# Fitting a nanobody to a clostridial GST N-terminal domain

The site posed a problem of mixed chemistry: a binder had to cover the nonpolar side chains of the target's Ile61, Met63 and Tyr72 while accommodating acidic Glu68 and Asp71 and polar Gln75 beside them. The target was a GST N-terminal domain-containing protein from a Clostridia bacterium. All structures here were computed, so every effect on binding is a prediction rather than a measurement.

Target: MLKLYGTTACPSCRRVLEFARKHNIEVEEKDISTDEQSVKEVLEIGGKRQVPLLVDESANISMYESEEIIDYLKQKYVKEDSLLD

Starting nanobody: QVQLQESGGGLVQAGGSLRLSCAVSGITISSYSMYWYRQAPGKQRELVAIIFRSGYEVYADSAKGRFTISRDNTKNTVYLQMDNLKPEDTAVYYCNARYSYLDYWGQGTQVTVSS

The predicted pose of the binder on its target:
């Protein structure tokens, strides 16, 4: 299960979600602006109140920073396709 | 031709340490995100650690606090320092380089941790 902690006002969070949707990567969204439990989770998991935070439960990892999150999702969840570099 | 060659594996007692190396040729590692994976007998291959091009490091929960990924761009080599090893860490460890859709793998190095 993938979880993405973010807010609706966060452009970096939106970029991650758009990448996930484009590639049919299912992500549970957790909104820290309206959900105090999600704020506690971000602090507990990542160590700081910062978004986006990706949690990949299947790999037991978490990470900040939208560029690195997208790189990770591309490499693990995007199947080999017709796009060539 | 791109080659990734892991080394530094072996047999070690529980509580011990090993340093794995991944020597890379054919690409410049500073342009790639570098990964360590491991696969134990009868288990799926699992992620251990990542070092992104930016230098940002990510660790699987099983590795946090015990393992350290690093790289030396002048030697074009990636390392995995493994401390406080446990029998559960016994696996073949693989080095992997990624950029966009490019994907290169090493052959793996065996790590065996005895109790």
């Amino acid at each position: 299960m993938l979880k993405l902690y973010g807010t609706t006002a966060c452009p970096s969070c939106r970029r991650v979600l758009e990448f996930a949707r484009k590639h049919n990567i299912e992500v549970e969204e957790k909104d820290i602006s309206t959900d105090e439990q999600s704020v506690k989770e971000v602090l507990e998991i990542g160590g700081k109140r910062q978004v986006p935070l990706l949690v990949d439960e299947s790999a037991n990892i978490s990470m900040y920073e939208s560029e690195e999150i997208i790189d990770y999702l591309k490499q693990k969840y995007v199947k080999e396709d017709s796009l060539l570099d | 031709q791109v080659q990734l060659q892991e080394s530094g594996g072996g047999l070690v007692q529980a509580g011990g340490s090993l340093r794995l190396s991944c020597a890379v040729s054919g690409i410049t590692i500073s342009s790639y995100s570098m990964y360590w994976y491991r696969q134990a007998p009868g288990k799926q291959r699992e992620l251990v650690a990542i070092i992104f091009r930016s230098g940002y490091e990510v660790y699987a929960d099983s590795a946090k606090g015990r393992f350290t990924i690093s790289r030396d761009n002048t030697k074009n080599t990636v390392y995995l320092q493994m401390d406080n090893l446990k029998p559960e860490d016994t696996a073949v460890y693989y080095c992997n380089a990624r950029y966009s859709y490019l994907d290169y793998w090493g052959q793996g190095t065996q790590v065996t941790v005895s109790s």

Numbering runs sequentially along each chain, without an antibody scheme. Every mutation was in the nanobody, and each variant was built on and compared with the incumbent, the best design so far.

## Variant 1: S33D

Ser33 in CDR1 had hydrogen-bonded to target Asp71. With aspartate there, the modelled interface improved, and the variant became the incumbent. Asp33 put like charges close together, but binder Arg53 gained a salt bridge to Asp71, which may have outweighed both the repulsion and contacts lost by binder Phe52 and Arg98.

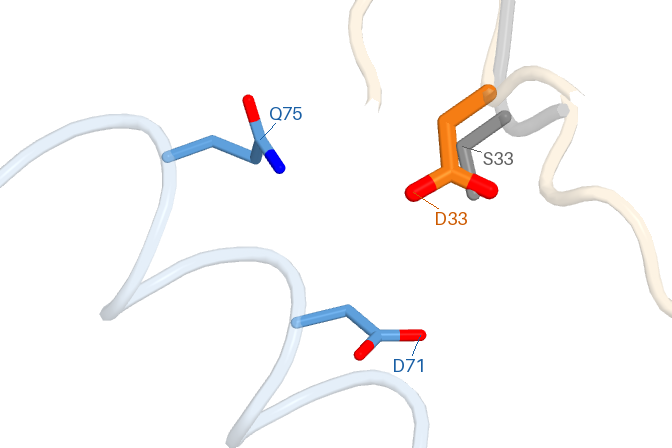
S33D is shown near Asp71 and Gln75, with the old side chain gray, the new one orange and target residues blue. The close-ups each come from a single predicted structure, whose polar contacts are dashed; some don't hold up in repeat predictions, and the text doesn't count them.

## Variant 2: R53F, Y101K

Arg53 in CDR2 had paired with target Asp71, while Tyr101 in CDR3 lay against target Glu80 and Leu83. Predicted binding was sharply reduced. No reliable pose emerged, though phenylalanine could not have kept the salt bridge, a plausible part of the cost.

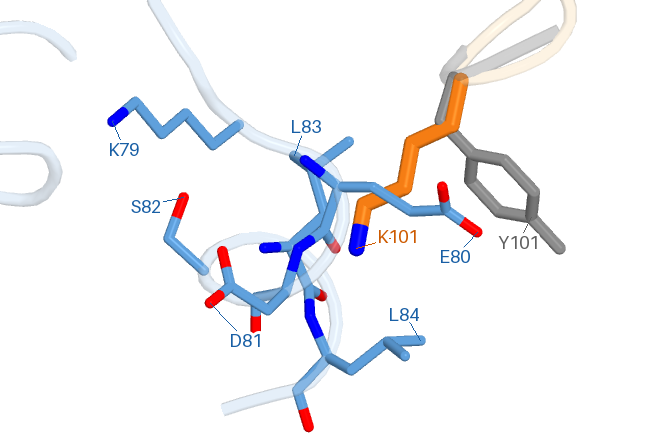
Y101K is overlaid on the earlier pose beside target Lys79 through Leu84.

## Variant 3: V58A, D103S

Val58 in CDR2 had rested on target Ile61 and Met63; Asp103 in CDR3 had no persistent partner. The pair was predicted to be helpful and was kept. Ala58 retained both contacts, and binder Phe52 gained packing against target Asp71 and Tyr72. Perhaps the smaller side chain let CDR2 settle closer, although Ser103 may also have contributed.

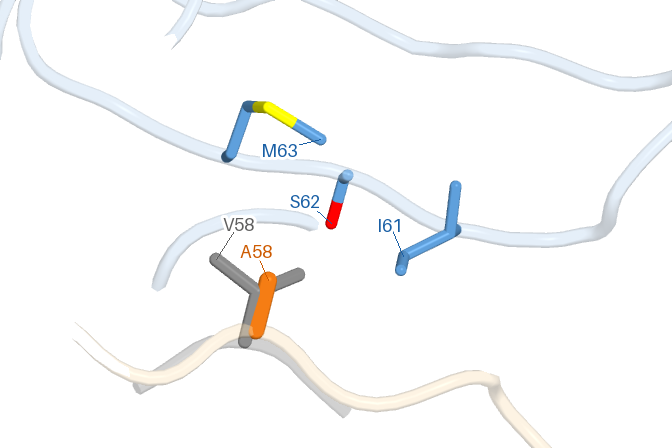
V58A is shown with target Ile61, Ser62 and Met63.

## Variant 4: R53K, R98G

Arg53 had bridged to target Asp71, and Arg98 in CDR3 had packed on target Gln75 and hydrogen-bonded to its backbone. The modelled interface improved greatly, giving a new incumbent. Lys53 preserved the bridge, while Gly98 only grazed Gln75. Binder Leu102 gained a backbone hydrogen bond to Gln75, and Tyr101 reached target Lys74. Removing arginine's bulk may have let CDR3 reseat, but neither mutation was tested alone.

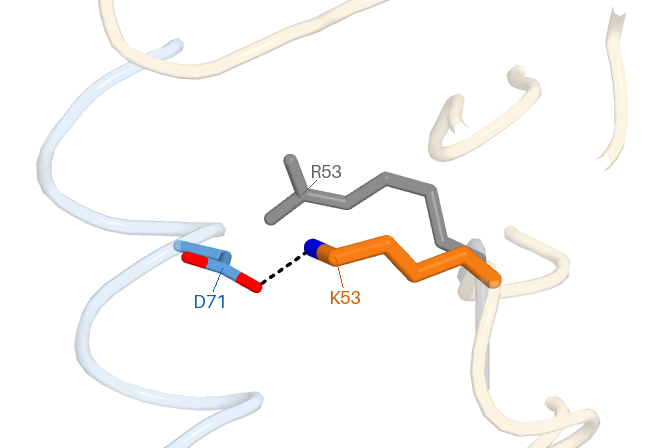
R53K is shown beside target Asp71.

## Variant 5: F52V, L102P

Phe52 in CDR2 had covered target Glu68, Asp71 and Tyr72, and the backbone of Leu102 had bonded to target Gln75. These mutations were predicted to be very harmful, leaving no dependable pose. Valine lacks the ring's reach and proline constrains the backbone, so either could have been responsible.

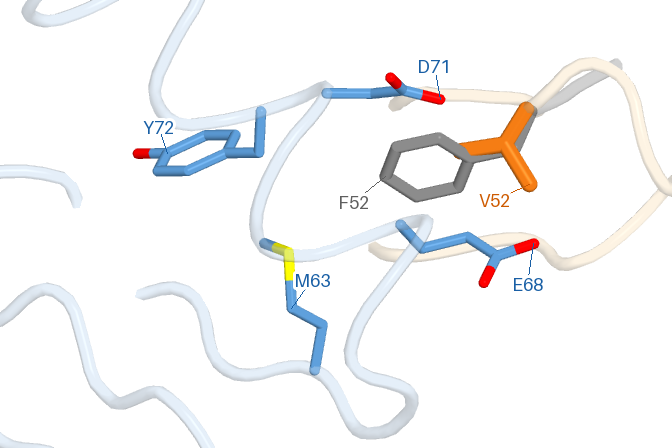
F52V is overlaid on the earlier pose among target Met63, Glu68, Asp71 and Tyr72.

## Variant 6: F52Y, S54D

Phe52 had lain against the target helix, with Ser54 in CDR2 hydrogen-bonded to target Glu68. Predicted binding fell steeply, and the complex could not be modelled with confidence. Asp54 would probably have repelled Glu68, and the tyrosine hydroxyl may have lacked room.

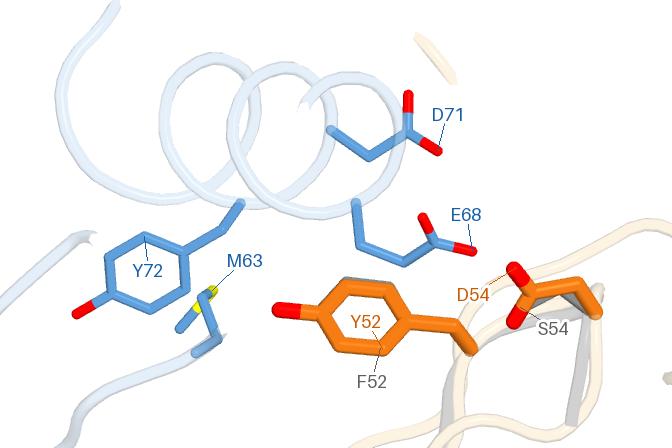
F52Y and S54D are overlaid on the earlier pose near target Met63, Glu68, Asp71 and Tyr72.

## Variant 7: Y56M, Y99T

Tyr56 in CDR2 had packed on target Met63, Tyr64 and Glu68 and bonded to the Tyr64 backbone; Tyr99 in CDR3 only brushed target Gln75. The modelled interface deteriorated badly. Met56 still packed nearby but lost the hydrogen bond and Met63, while binder Tyr101 lost contacts too. Both loops apparently suffered.

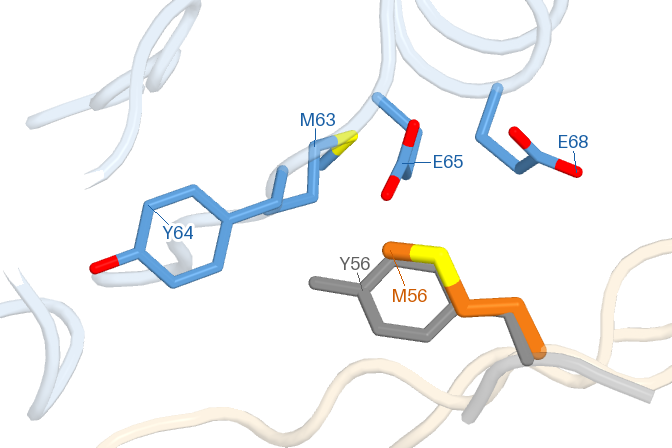
Y56M is shown with target Met63, Tyr64, Glu65 and Glu68.

## Variant 8: A58V, S103D

Ala58 had touched target Ile61, and Ser103 had scarcely reached target Gln75. Restoring the original residues greatly reduced predicted binding. Val58 added Met63 and Asp103 bonded to Gln75, but binder Leu102 lost its backbone bond and Tyr101 left target Lys74 and Val78. The new contacts may have come at the expense of CDR3's fit.

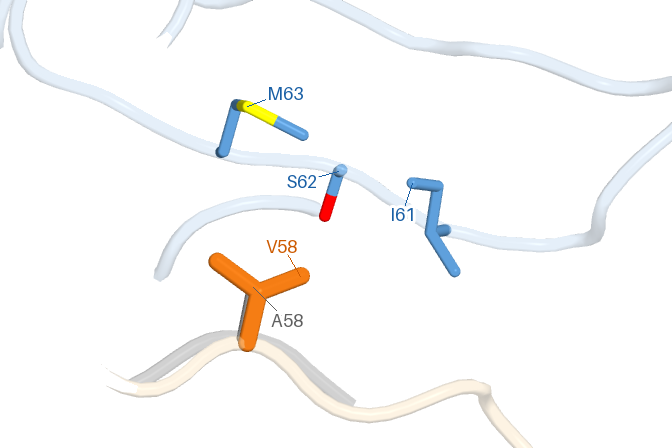
A58V is shown with target Ile61, Ser62 and Met63.

## Variant 9: E57I, Y101H

Glu57 in CDR2 had no steady partner, whereas Tyr101 had touched target His23, Lys74, Val78 and Leu83. Predicted binding improved, and this became the incumbent. Ile57 made no lasting contact, His101 packed only on target Glu80, and binder Leu102 lost its backbone bond. The contacts did not explain the gain, though removing a negative charge may have suited this acidic site.

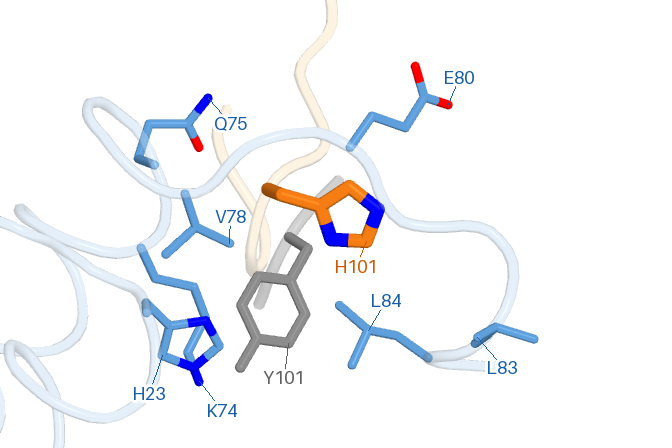
Y101H is shown among target residues including His23, Lys74, Val78, Glu80 and Leu83.

## Variant 10: Y35S, F52E

Tyr35 in CDR1 had leaned on target Gln75, and Phe52 on target Met63, Glu68, Asp71 and Tyr72. Replacing both rings was predicted to be severely harmful. No credible pose remained; presumably packing was lost, and Glu52 would have faced two carboxylates.

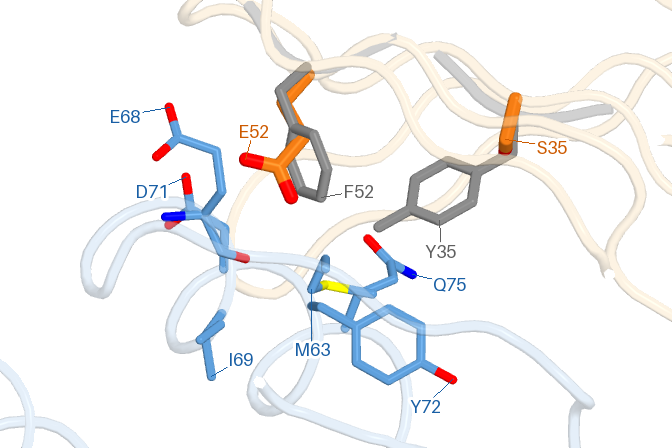
F52E and Y35S are overlaid on the earlier pose near target Glu68, Asp71, Tyr72 and Gln75.

## Variant 11: L102T

Leu102 had made only glancing contact with target Gln75. With threonine, the modelled interface deteriorated. The contacts were essentially the same and offered no explanation, though a β-branched residue might have altered the loop's shape.

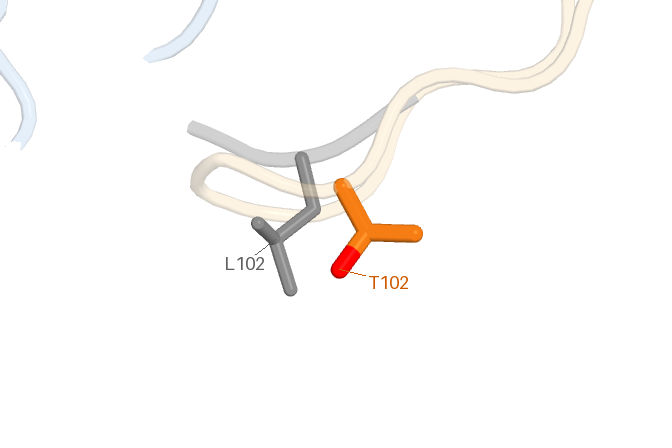
L102T is shown with no target residue near enough to draw.

## Variant 12: F52L, L102A

Phe52 had spanned target Met63 and the adjacent helix, while Leu102 remained peripheral. Predicted binding was much reduced, with no trustworthy pose. Leucine may be a poor substitute for a flat ring, but Ala102 could share the blame.

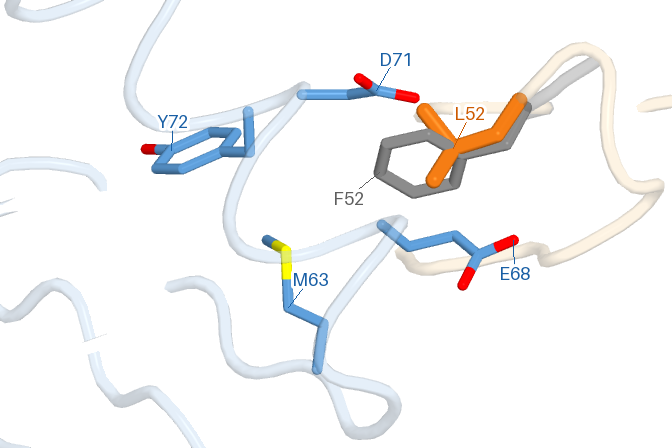
F52L is overlaid on the earlier pose among target Met63, Glu68, Asp71 and Tyr72.

## Variant 13: D33H, Y56H

Asp33 had sat near target Asp71, and Tyr56 had covered target Met63, Tyr64, Glu65 and Glu68. The two histidines were predicted to be harmful. His33 bonded to Asp71 and His56 to Glu68, but the Met63 and Tyr64 contacts at position 56 vanished, and binder Phe52 lost Asp71 and Tyr72. The new polar bonds apparently did not repay that packing.

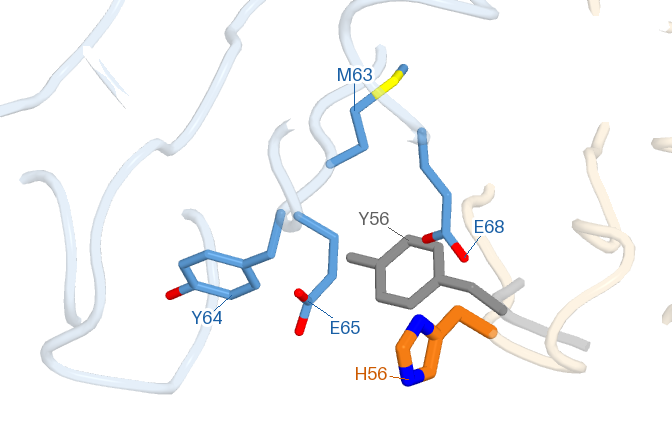
Y56H is shown with target Met63, Tyr64, Glu65 and Glu68.

## Variant 14: D33S, H101Y

Asp33 had neighbored target Asp71, and His101 had rested on target Glu80. On reverting both, the modelled interface deteriorated markedly. Ser33 regained its hydrogen bond and Tyr101 touched target Leu83, but binder Lys53 lost its salt bridge, and Phe52 and Tyr56 left target Met63. Together with the first variant, this suggested that Asp33 supported the bridge.

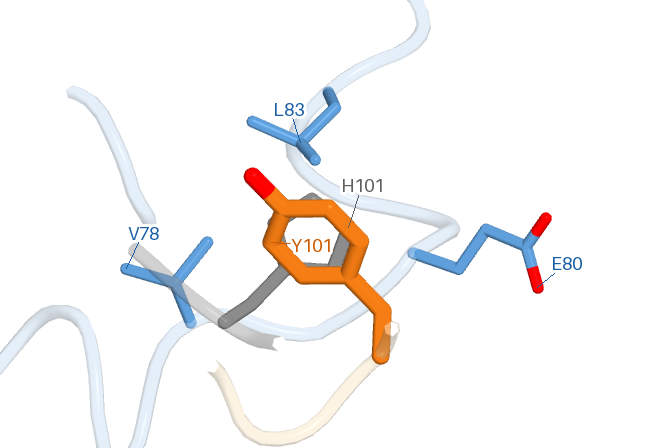
H101Y is shown near target Val78, Glu80 and Leu83, with the old binder laid onto the new pose.

## Variant 15: Y35K, Y56R

Tyr35 had packed on target Gln75, and Tyr56 had gripped the target strand at Met63 and Tyr64. Predicted binding dropped heavily. Lys35 bonded to Gln75, and Arg56 formed salt bridges with target Glu65 and Glu68, but it also approached target Lys48 and gave up the strand. Binder Phe52 lost most of its packing, so charge pairing seemed a poor trade for aromatic fit.

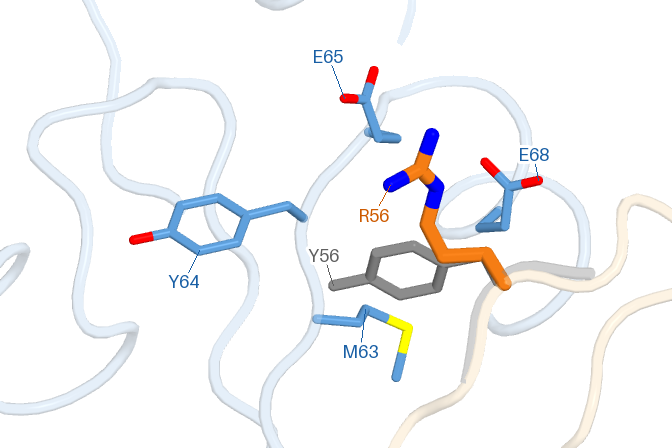
Y56R is shown with target Met63, Tyr64, Glu65 and Glu68.

## Variant 16: Y35Q, I50F

Tyr35 had touched target Gln75, and Ile50 in CDR2 had bridged target Ile61 and Tyr72. The combination reduced predicted binding. Gln35 bonded to target Gln75 and Lys76, while Phe50 kept only Tyr72. Again, added hydrogen bonds seemed not to compensate for lost packing.

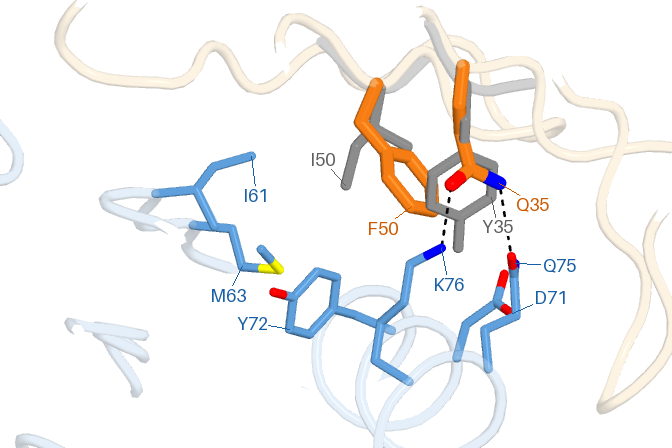
I50F and Y35Q are shown near target Ile61, Tyr72, Gln75 and Lys76.

## Variant 17: G98Q, H101D

Gly98 had hardly touched target Gln75, and His101 had packed on target Glu80. This pair was predicted to be strongly harmful. Gln98 packed on Gln75, while Asp101 made only marginal contact with Glu80 and Leu83. Renewed bulk at 98, charge repulsion at 101, or both could account for it.

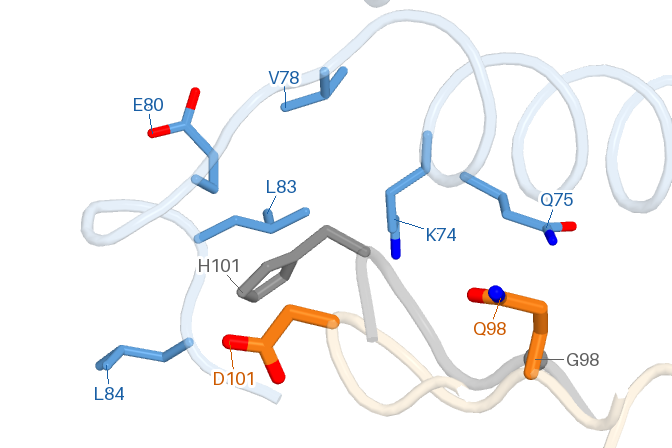
H101D and G98Q are shown near target Lys74, Gln75, Glu80 and Leu83.

## The final design

Variant 9 was the best overall, carrying S33D, R53K, E57I, V58A, R98G, Y101H and D103S. Its interface was modelled with confidence, and predicted binding was greatly improved over the start.

Final nanobody: QVQLQESGGGLVQAGGSLRLSCAVSGITISSYDMYWYRQAPGKQRELVAIIFKSGYIAYADSAKGRFTISRDNTKNTVYLQMDNLKPEDTAVYYCNAGYSHLSYWGQGTQVTVSS

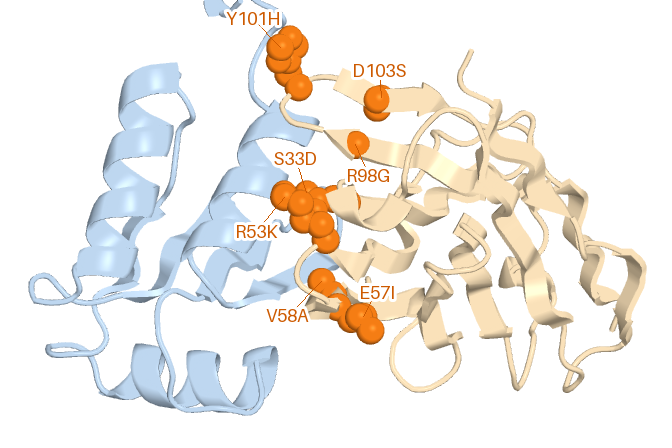
The final complex is shown with the target pale blue, the binder pale orange and the mutated side chains as orange spheres.

## What this target wants

The predictions favored an interface carried by CDR2. Phe52 covered target Met63, Glu68, Asp71 and Tyr72, and every variant replacing it lost a reliable pose, although each carried a second mutation. Binder Tyr56 supplied both a ring and a hydrogen bond to the target Tyr64 backbone. Aliphatic Leu47, Ile50 and a small Ala58 met target Ile61, and binder Asp61 made a backbone bond with target Asn60.

Around this core, the models favored a positive residue at binder position 53 for target Asp71, apparently supported by Asp33, and neutral Ser54 for target Glu68. Near target Gln75 they preferred the binder's Tyr35 ring, small residues at 98 and 103, and leucine at 102, with His101 against target Glu80.

They argued against acids at binder positions 52, 54 and 101, and against trading aromatic packing for extra hydrogen bonds or salt bridges. Since most mutations came in pairs, these preferences are firmer as combinations than as single-residue rules.